Stepwise mutation of a nanobody against ATP synthase subunit delta

The target is ATP synthase subunit delta from a Spirochaetota bacterium.

Target sequence: MSGRLVVKRYVHALFDVAEEASVLDEVKGDIAILAKILAEAPQIRNYCLSPHNNRSEEKEFVETAFVPYLHEFTGRMILVFCENGRLAGIPLIPAAFSELLEIKGDTISAVLESAAELSPETIDEIVSRLEKHSGKKVRMEARILPKLLGGFRITRQNRILDLSVSGRIKKLRMLLKQG

Starting nanobody, numbered sequentially along the chain: DVQLVESGGGLVQAGGSLRLSCAASGFPFLFVHMYWGRQAPGKGREWVSGILADGDTTAYASSVKGRFTISRDNAKNTLYLQMNNLKPEDTALYYCVKGLLFDLGGRRRKDLNIYWGQGTQVTVSS

Backbone model:
Amino acid sequence: MSGRLVVKRYVHALFDVAEEASVLDEVKGDIAILAKILAEAPQIRNYCLSPHNNRSEEKEFVETAFVPYLHEFTGRMILVFCENGRLAGIPLIPAAFSELLEIKGDTISAVLESAAELSPETIDEIVSRLEKHSGKKVRMEARILPKLLGGFRITRQNRILDLSVSGRIKKLRMLLKQG
Amino acid sequence: DVQLVESGGGLVQAGGSLRLSCAASGFPFLFVHMYWGRQAPGKGREWVSGILADGDTTAYASSVKGRFTISRDNAKNTLYLQMNNLKPEDTALYYCVKGLLFDLGGRRRKDLNIYWGQGTQVTVSS
């Protein structure tokens, strides 16, 4: 399993625990603190990336370099990284957390392109279906593209949603033609 | 302004000892975690040792553990590194590092740049 996938799994778990405990804002601040330490203290970043043979010394390092600045939950995750010999994953945490925040955001932006103008009622139905599918609010911008070979297409600005919605778009298009 | 002034370096024979000092000013030293780093010729910066503001919680790189002792005097705003049984591979520019500072009352805040001094040279001859 790649080190990046492992980091994403831990970060997802941290997010879930922090949200349940109502300390997500504190954990977001912790991620900023980690990023700042890693950017401003090359010796600390270099320690994380270097090979090590002693878990006890690695634990002492993180308990000095990272844990004292962090909320208990974030610090616990760092200690788990240490216990599992994944210190090199720590520099990956800020990017992984940012990706998770984009996925968990409340709003998805999408562009609806159609050969002819669609009624407001039709646009509202399309938005409602996408919201049910994603579980998030959808902000839709409608454009007319006269050379479009189909009736319409929907393009996401978030690539993850494009993959999950393509099959449902075909089904939704069929429903609109019937109604 | 934050200032960190290292001293105590020099030329020493292998097996010898040196004591480095870092005089700190421009920040509330009592509340700040401190570190020693070093940079050998042609190599990247290396973390050597750290000490929390409490003066009791310490950590060391494996290459120096048992030979080096970090300490601090919060009344004098001074960080120390006692280096015993020095080896040629300990030859480097040694510098102290100021960690991040939390605000009054210990609440998390992200002021708080990390600073390091210009360093003091330690050269260990065989």
């Amino acid at each position: 399993m790649s080190g990046r996938l492992v980091v994403k799994r831990y970060v997802h778990a941290l997010f879930d625990v922090a949200e349940e405990a109502s300390v997500l804002d504190e954990v977001k601040g912790d991620i900023a603190i980690l990023a700042k330490i890693l950017a401003e203290a090359p010796q600390i970043r270099n320690y994380c990336l270097s090979p090590h043979n002693n878990r006890s010394e690695e634990k002492e390092f993180v308990e000095t370099a990272f844990v004292p600045y962090l909320h208990e939950f974030t610090g616990r995750m760092i200690l788990v990284f240490c216990e599992n010999g994944r210190l090199a994953g720590i520099p990956l945490i800020p990017a992984a957390f940012s990706e998770l925040l984009e996925i968990k955001g409340d709003t998805i932006s999408a562009v609806l392109e159609s050969a002819a103008e669609l009624s407001p009622e039709t646009i509202d139905e399309i938005v409602s279906r996408l919201e049910k599918h994603s579980g998030k609010k959808v902000r839709m911008e409608a454009r007319i593209l006269p050379k479009l070979l189909g009736g319409f297409r929907i393009t996401r600005q978030n690539r993850i949603l494009d993959l999950s919605v393509s099959g449902r778009i075909k089904k939704l298009r069929m429903l609109l033609k019937q109604g | 302004d934050v200032q960190l002034v290292e001293s105590g370096g020099g030329l020493v024979q292998a097996g010898g000892s040196l004591r480095l000092s870092c005089a700190a000013s421009g920040f509330p030293f009592l509340f700040v975690h401190m570190y020693w780093g070093r940079q050998a010729p042609g190599k990247g910066r290396e973390w050597v040792s750290g000490i929390l503001a409490d003066g009791d919680t310490t950590a060391y790189a494996s290459s120096v553990k048992g030979r080096f002792t970090i300490s601090r005097d919060n009344a004098k705003n001074t960080l120390y590194l006692q280096m015993n049984n020095l080896k040629p591979e300990d030859t480097a520019l040694y510098y102290c590092v100021k960690g991040l500072l939390f605000d009054l009352g210990g609440r998390r805040r992200k002021d708080l740049n990390i600073y390091w001094g210009q360093g003091t040279q330690v050269t260990v001859s065989s």

All structures and outcomes here come from computational prediction, and none is measured in an experiment.

Step 1 makes the binder mutations H33→Y in CDR1 and R109→P in CDR3, and predicted binding is stronger. H33 lies against target P68 and Y69, whereas the tyrosine rests on target T64 and A65. R109 has no consistent partner, but proline packs against target I33 and Y69, a nonpolar surface suited to its ring. Elsewhere, binder Y35 trades its hydrogen bonds to target T64 and Y69 for packing on Q43 and I44, and binder Y95 gains a hydrogen bond to target Q43. This step does not separate the two mutations, and both pass into the running best.

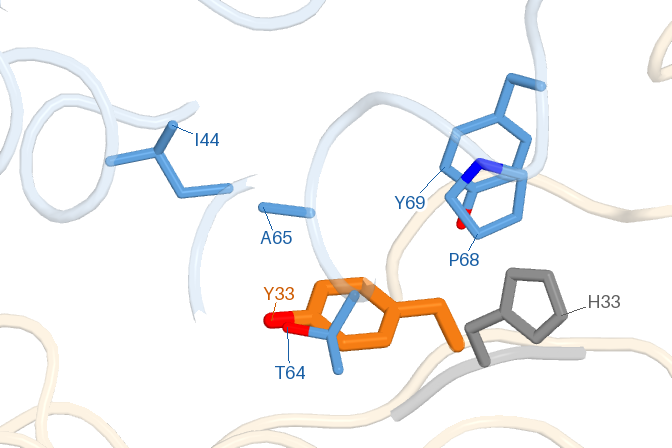
H33→Y, with the old side chain in gray, the new one in orange and target I44, T64, A65, P68 and Y69 in blue. In every panel, a dashed line is a polar contact in that particular model; only those that persist from model to model count as bonds in the text.

Step 2 combines L30→K and Y33→S in CDR1 with L100→F and F102→M in CDR3, giving stronger predicted binding. F100 keeps the leucine's contacts with target I37 and Y69 and also reaches I33 and K36, so the ring plausibly covers more of this helix face. M102 retains the contact with target Y69 but not P68. S33 only grazes target Y69, while binder Y35 leaves target Q43 and I44, takes over the packing on T64 and A65, and regains its hydrogen bond to the T64 backbone. Binder position 30 has no regular contact before or after. All four mutations are carried forward.

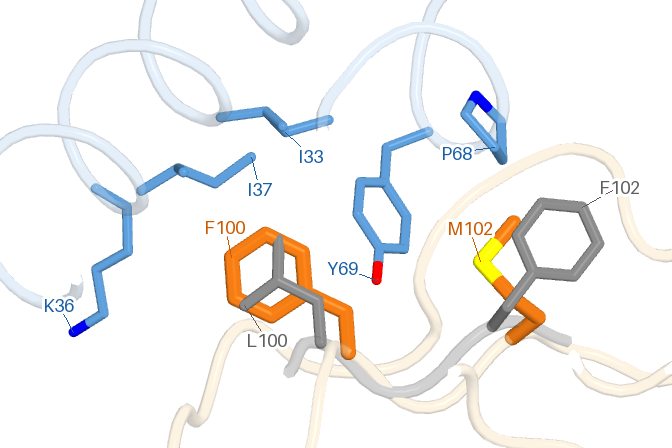
L100→F and F102→M beside target I33, K36, I37, P68 and Y69.

With Y35→F, L52→M, R108→I and I114→H in step 3, predicted binding is much weaker. The variant cannot be placed reliably, so only the earlier contacts offer clues. Phenylalanine lacks the hydroxyl with which binder Y35 can bond to the target T64 backbone and Y69, and isoleucine cannot replace the salt bridge from binder R108 to target D30. Packing may also suffer where binder L52 meets target T64 and P68, and where binder I114 meets target I37 and E40. The running best is unchanged.

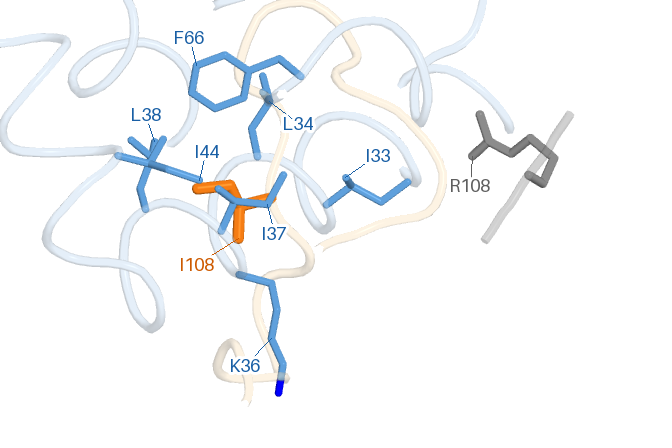
R108→I, overlaid on the earlier pose, with target I33, L34, K36, I37 and L38.

Step 4 introduces F100→W and R107→L in CDR3, and predicted binding becomes far weaker. No dependable complex emerges. Binder F100 sits among target I33, K36, I37 and Y69, where tryptophan may be too bulky. R107 only skirts target P68, Y69 and H71, but the loss of its charge cannot be excluded as a cause. Neither mutation is kept.

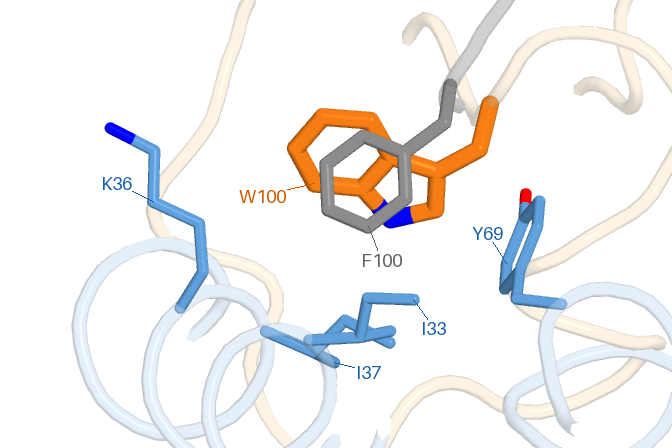
F100→W, overlaid on the earlier pose, among target I33, K36, I37 and Y69.

Step 5 is the single reversion P109→R, which leaves predicted binding weaker. Proline packs on target I33 and Y69. Arginine still touches I33, hydrogen-bonds to the Y69 backbone and forms a salt bridge with target D30, but binder R108 loses both its own bridge to D30 and its hydrogen bond to the target E26 backbone. The adjacent arginines appear to compete for one carboxylate, and proline may also hold the loop in a helpful shape. P109 stays.

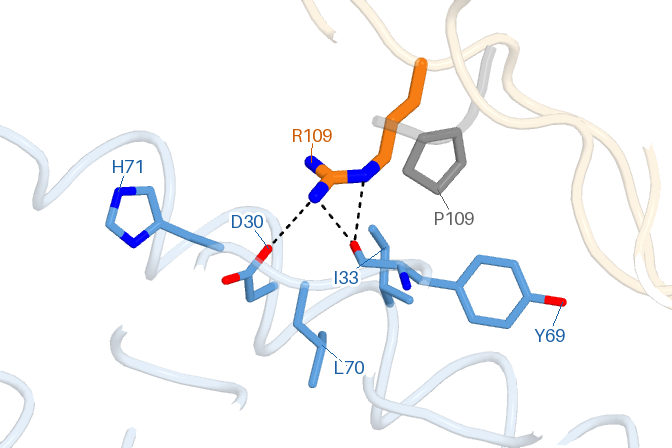
P109→R near target D30, I33, Y69, L70 and H71.

In step 6, A59→R, G99→K, R107→M and R108→H together make predicted binding much weaker. The variant's position on the target is uncertain. Long, charged side chains replace binder A59, which lies against target E60 and T64, and binder G99, which is close to target Y69, so crowding is possible at either site. Histidine, shorter and mostly neutral, is also unlikely to preserve the R108 salt bridge to target D30. The set is discarded.

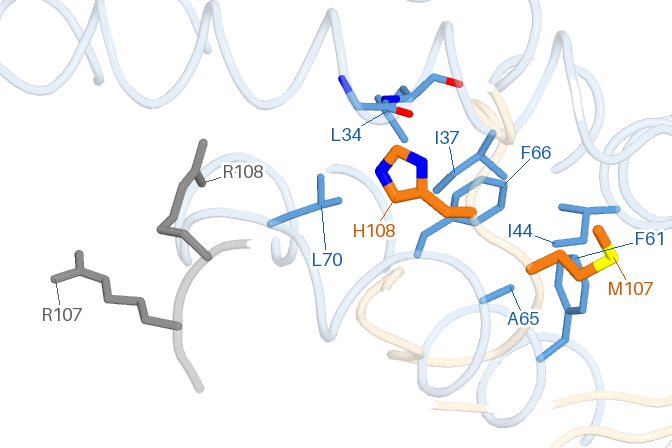
R108→H and R107→M, superimposed on the earlier pose, with target residues including I33, I37, F61 and L70.

Step 7 pairs R108→I with I114→S, and the result is much weaker predicted binding. Although the new contacts cannot be trusted, the chemistry suggests two losses: the charge that pairs with target D30, and the branched side chain that covers target I37 and E40. Their shares are unresolved, and both original residues remain.

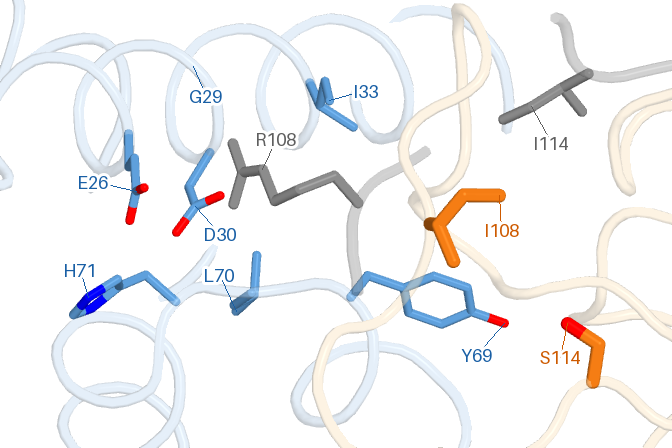
R108→I and I114→S with target E26, D30, I33 and Y69.

Step 8 applies T58→D, V97→T, F100→Y and I114→L. Predicted binding is far weaker, and no convincing arrangement is found. Aspartate at binder position 58 would bring a negative charge near target E60, while threonine at 97 alters a residue only marginally in contact with target Q43. Tyrosine adds a hydroxyl to the ring beside target I33 and I37, and leucine changes the branching presented to I37. Any of these could contribute, and none is retained.

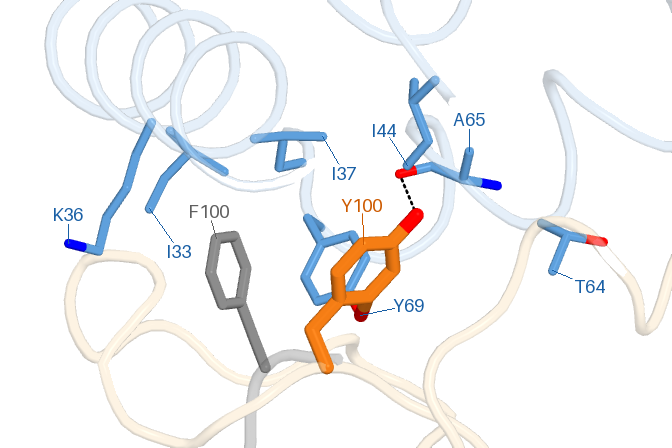
F100→Y with target I33, K36, I37 and Y69.

For K30→M and F100→L in step 9, predicted binding is much weaker. Binder position 30 still has no steady partner. L100 touches target I37 and Y69 but lacks the phenylalanine's contacts with I33 and K36 and its backbone hydrogen bond to Y69. Binder L112 also loses target I33, and binder Y35 no longer packs on target T64. The contacts point to position 100 as the likelier cause, though this pair alone cannot establish that. The running best keeps K30 and F100.

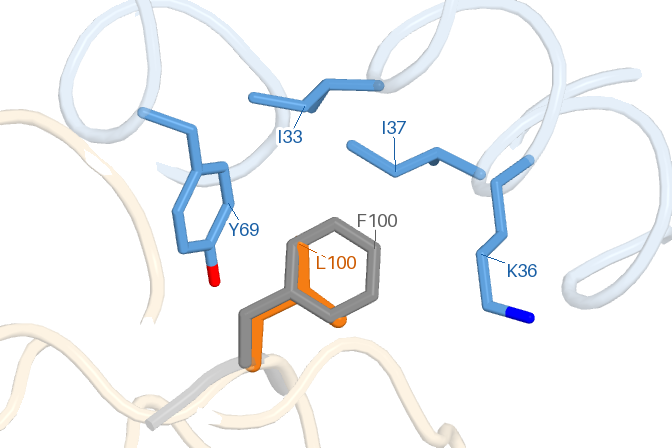
F100→L beside target I33, K36, I37 and Y69.

Step 10 brings together S33→T, Y35→N, A59→H and F100→L, with far weaker predicted binding. No reliable structure is available to interpret. Asparagine is probably too short to reproduce the contacts of binder Y35 with target T64, A65 and Y69. Histidine adds bulk against target E60 and T64, and leucine again removes the ring at binder position 100. All four are dropped.

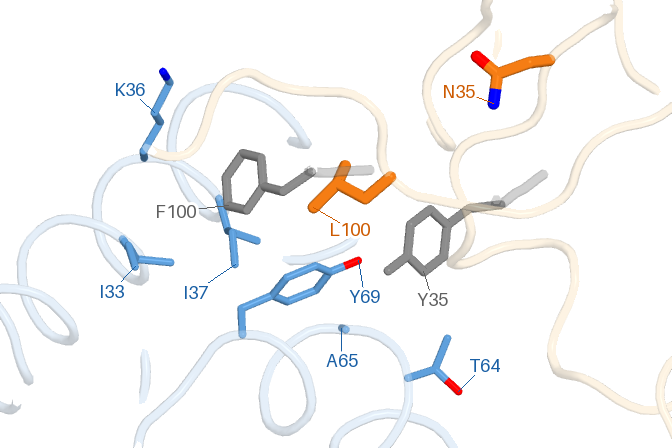
F100→L and Y35→N with target I33, K36, I37, T64, A65 and Y69.

Step 11 makes only M102→L, and predicted binding is much weaker. Methionine rests on target Y69, whereas the leucine variant has no well-defined placement. A flexible, unbranched chain may fit against that ring more easily than a branched one, but this contact does not explain so large an effect. M102 is retained.

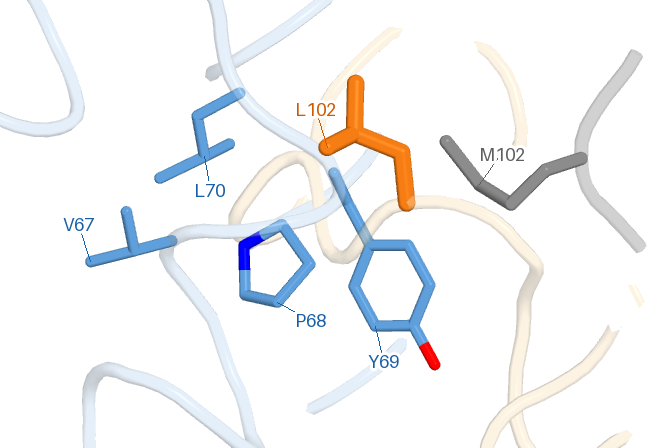
M102→L, overlaid on the earlier pose, near target V67, P68, Y69 and L70.

In step 12, the CDR2 mutation A59→N yields much weaker predicted binding. The alanine methyl group fits against target E60 and T64, and with asparagine the complex becomes uncertain. There may be little room here for a larger, polar group, which would also fit the results of the sets containing arginine and histidine at this position. Alanine stays.

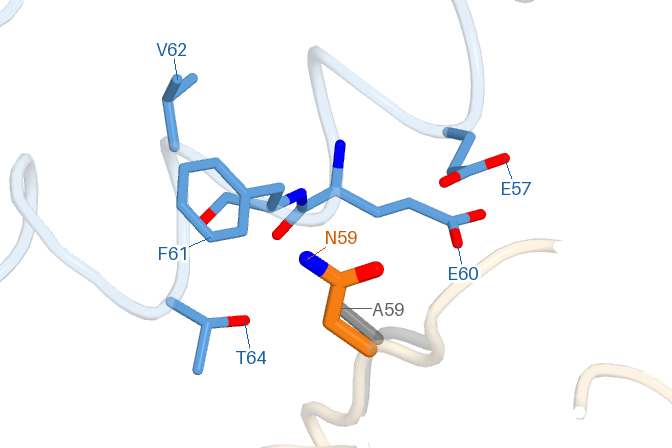
A59→N beside target E57, E60, F61, V62 and T64.

Step 13 tests F100→L alone, and predicted binding is far weaker. This time the variant has no trustworthy pose. The loss seen in step 9 therefore does not require K30→M, and the reach of phenylalanine to target I33 and K36 probably matters. Because the starting design does form a modelled interface with L100, the size of the penalty may depend on the surrounding mutations. F100 remains in the running best.

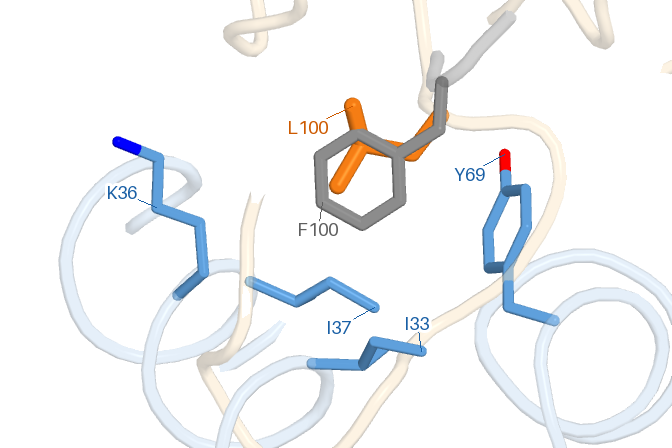
F100→L, superimposed on the earlier pose, among target I33, K36, I37 and Y69.

Step 14 tests S33→H alone, and predicted binding is stronger. Serine scarcely reaches target Y69, while histidine, the starting residue, packs on both P68 and Y69. Its ring seems to fill this space without taking up target T64 and A65, as tyrosine does in step 1. In CDR3, F100 loses its backbone hydrogen bond to target Y69, and R108 switches its hydrogen bond from the backbone of target E26 to that of Y69. H33 joins the running best.

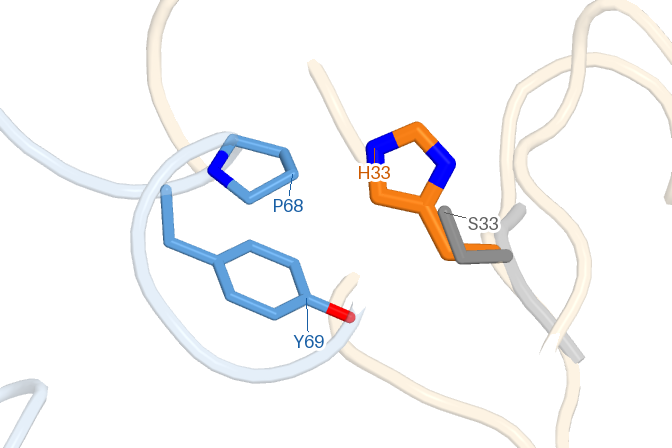
S33→H next to target P68 and Y69.

Step 15 combines A59→P, G99→E, R107→Y and L112→V, after which predicted binding is much weaker. The binding geometry is unresolved. Proline could distort the binder backbone facing target E60 and T64, and glutamate adds bulk and charge near target Y69. Binder L112 packs on target I33 and K36 and bonds to K36 through its backbone, an arrangement the shorter valine may not sustain. No single cause can be assigned, and the running best stands.

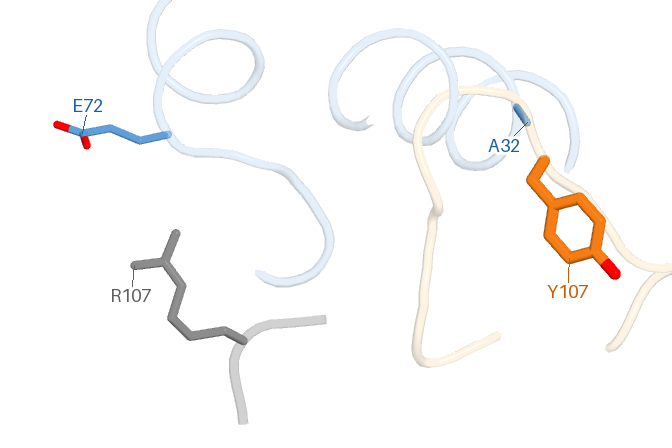
R107→Y, overlaid on the earlier pose, with target A32 and E72.

With L52→F and F100→Y in step 16, predicted binding is far weaker. Without a credible complex, the explanation is tentative: phenylalanine may crowd target T64 and P68, where binder L52 fits, and the tyrosine hydroxyl may be poorly accommodated near target I33 and I37. Neither mutation is adopted.

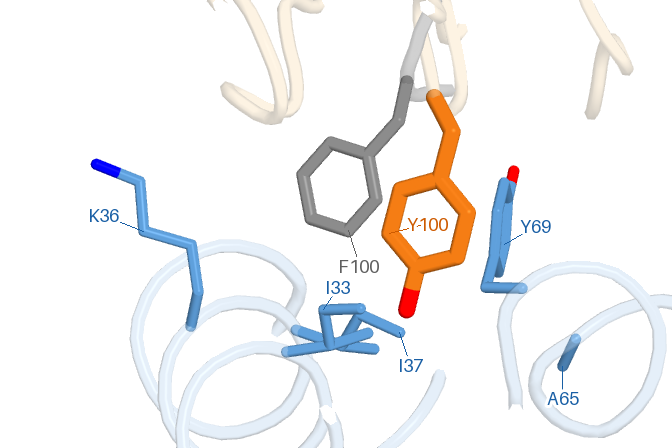
F100→Y, superimposed on the earlier pose, with target I33, K36, I37, A65 and Y69.

The best design overall comes from step 14. It differs from the start by L30→K, L100→F, F102→M and R109→P, its predicted binding is much stronger, and its interface is modelled with confidence.

Final sequence: DVQLVESGGGLVQAGGSLRLSCAASGFPFKFVHMYWGRQAPGKGREWVSGILADGDTTAYASSVKGRFTISRDNAKNTLYLQMNNLKPEDTALYYCVKGFLMDLGGRRPKDLNIYWGQGTQVTVSS

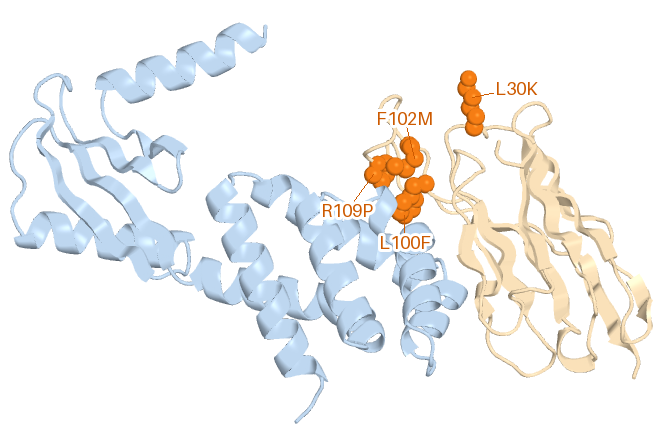
The whole final complex, with the target in pale blue, the binder in pale orange and the side chains that differ from the start as orange spheres.

The predictions favor a binder that covers target I33, K36, I37, P68 and Y69 with closely fitting, largely nonpolar side chains. Single mutations support phenylalanine over leucine at binder position 100, methionine over leucine at 102, proline over arginine at 109 and histidine over serine at 33. They also support a small alanine over asparagine at 59, facing target E60 and T64. Binder L52, L112 and I114 add aliphatic packing, Y35 supplies hydrogen bonds to target T64 and Y69, and R108 pairs with target D30, although these five are changed only in combinations. The framework contacts are untested: binder R45, W47 and W116 lie along target residues E40 to Y47, and binder K65 pairs with target E60.

The predictions argue against shrinking binder F100 to leucine, enlarging A59, branching the side chain at 102 or placing a second arginine at 109. With less certainty, since the evidence comes from combined mutations, they also disfavor tyrosine or tryptophan at 100 and the removal of the Y35 hydroxyl or the R108 charge.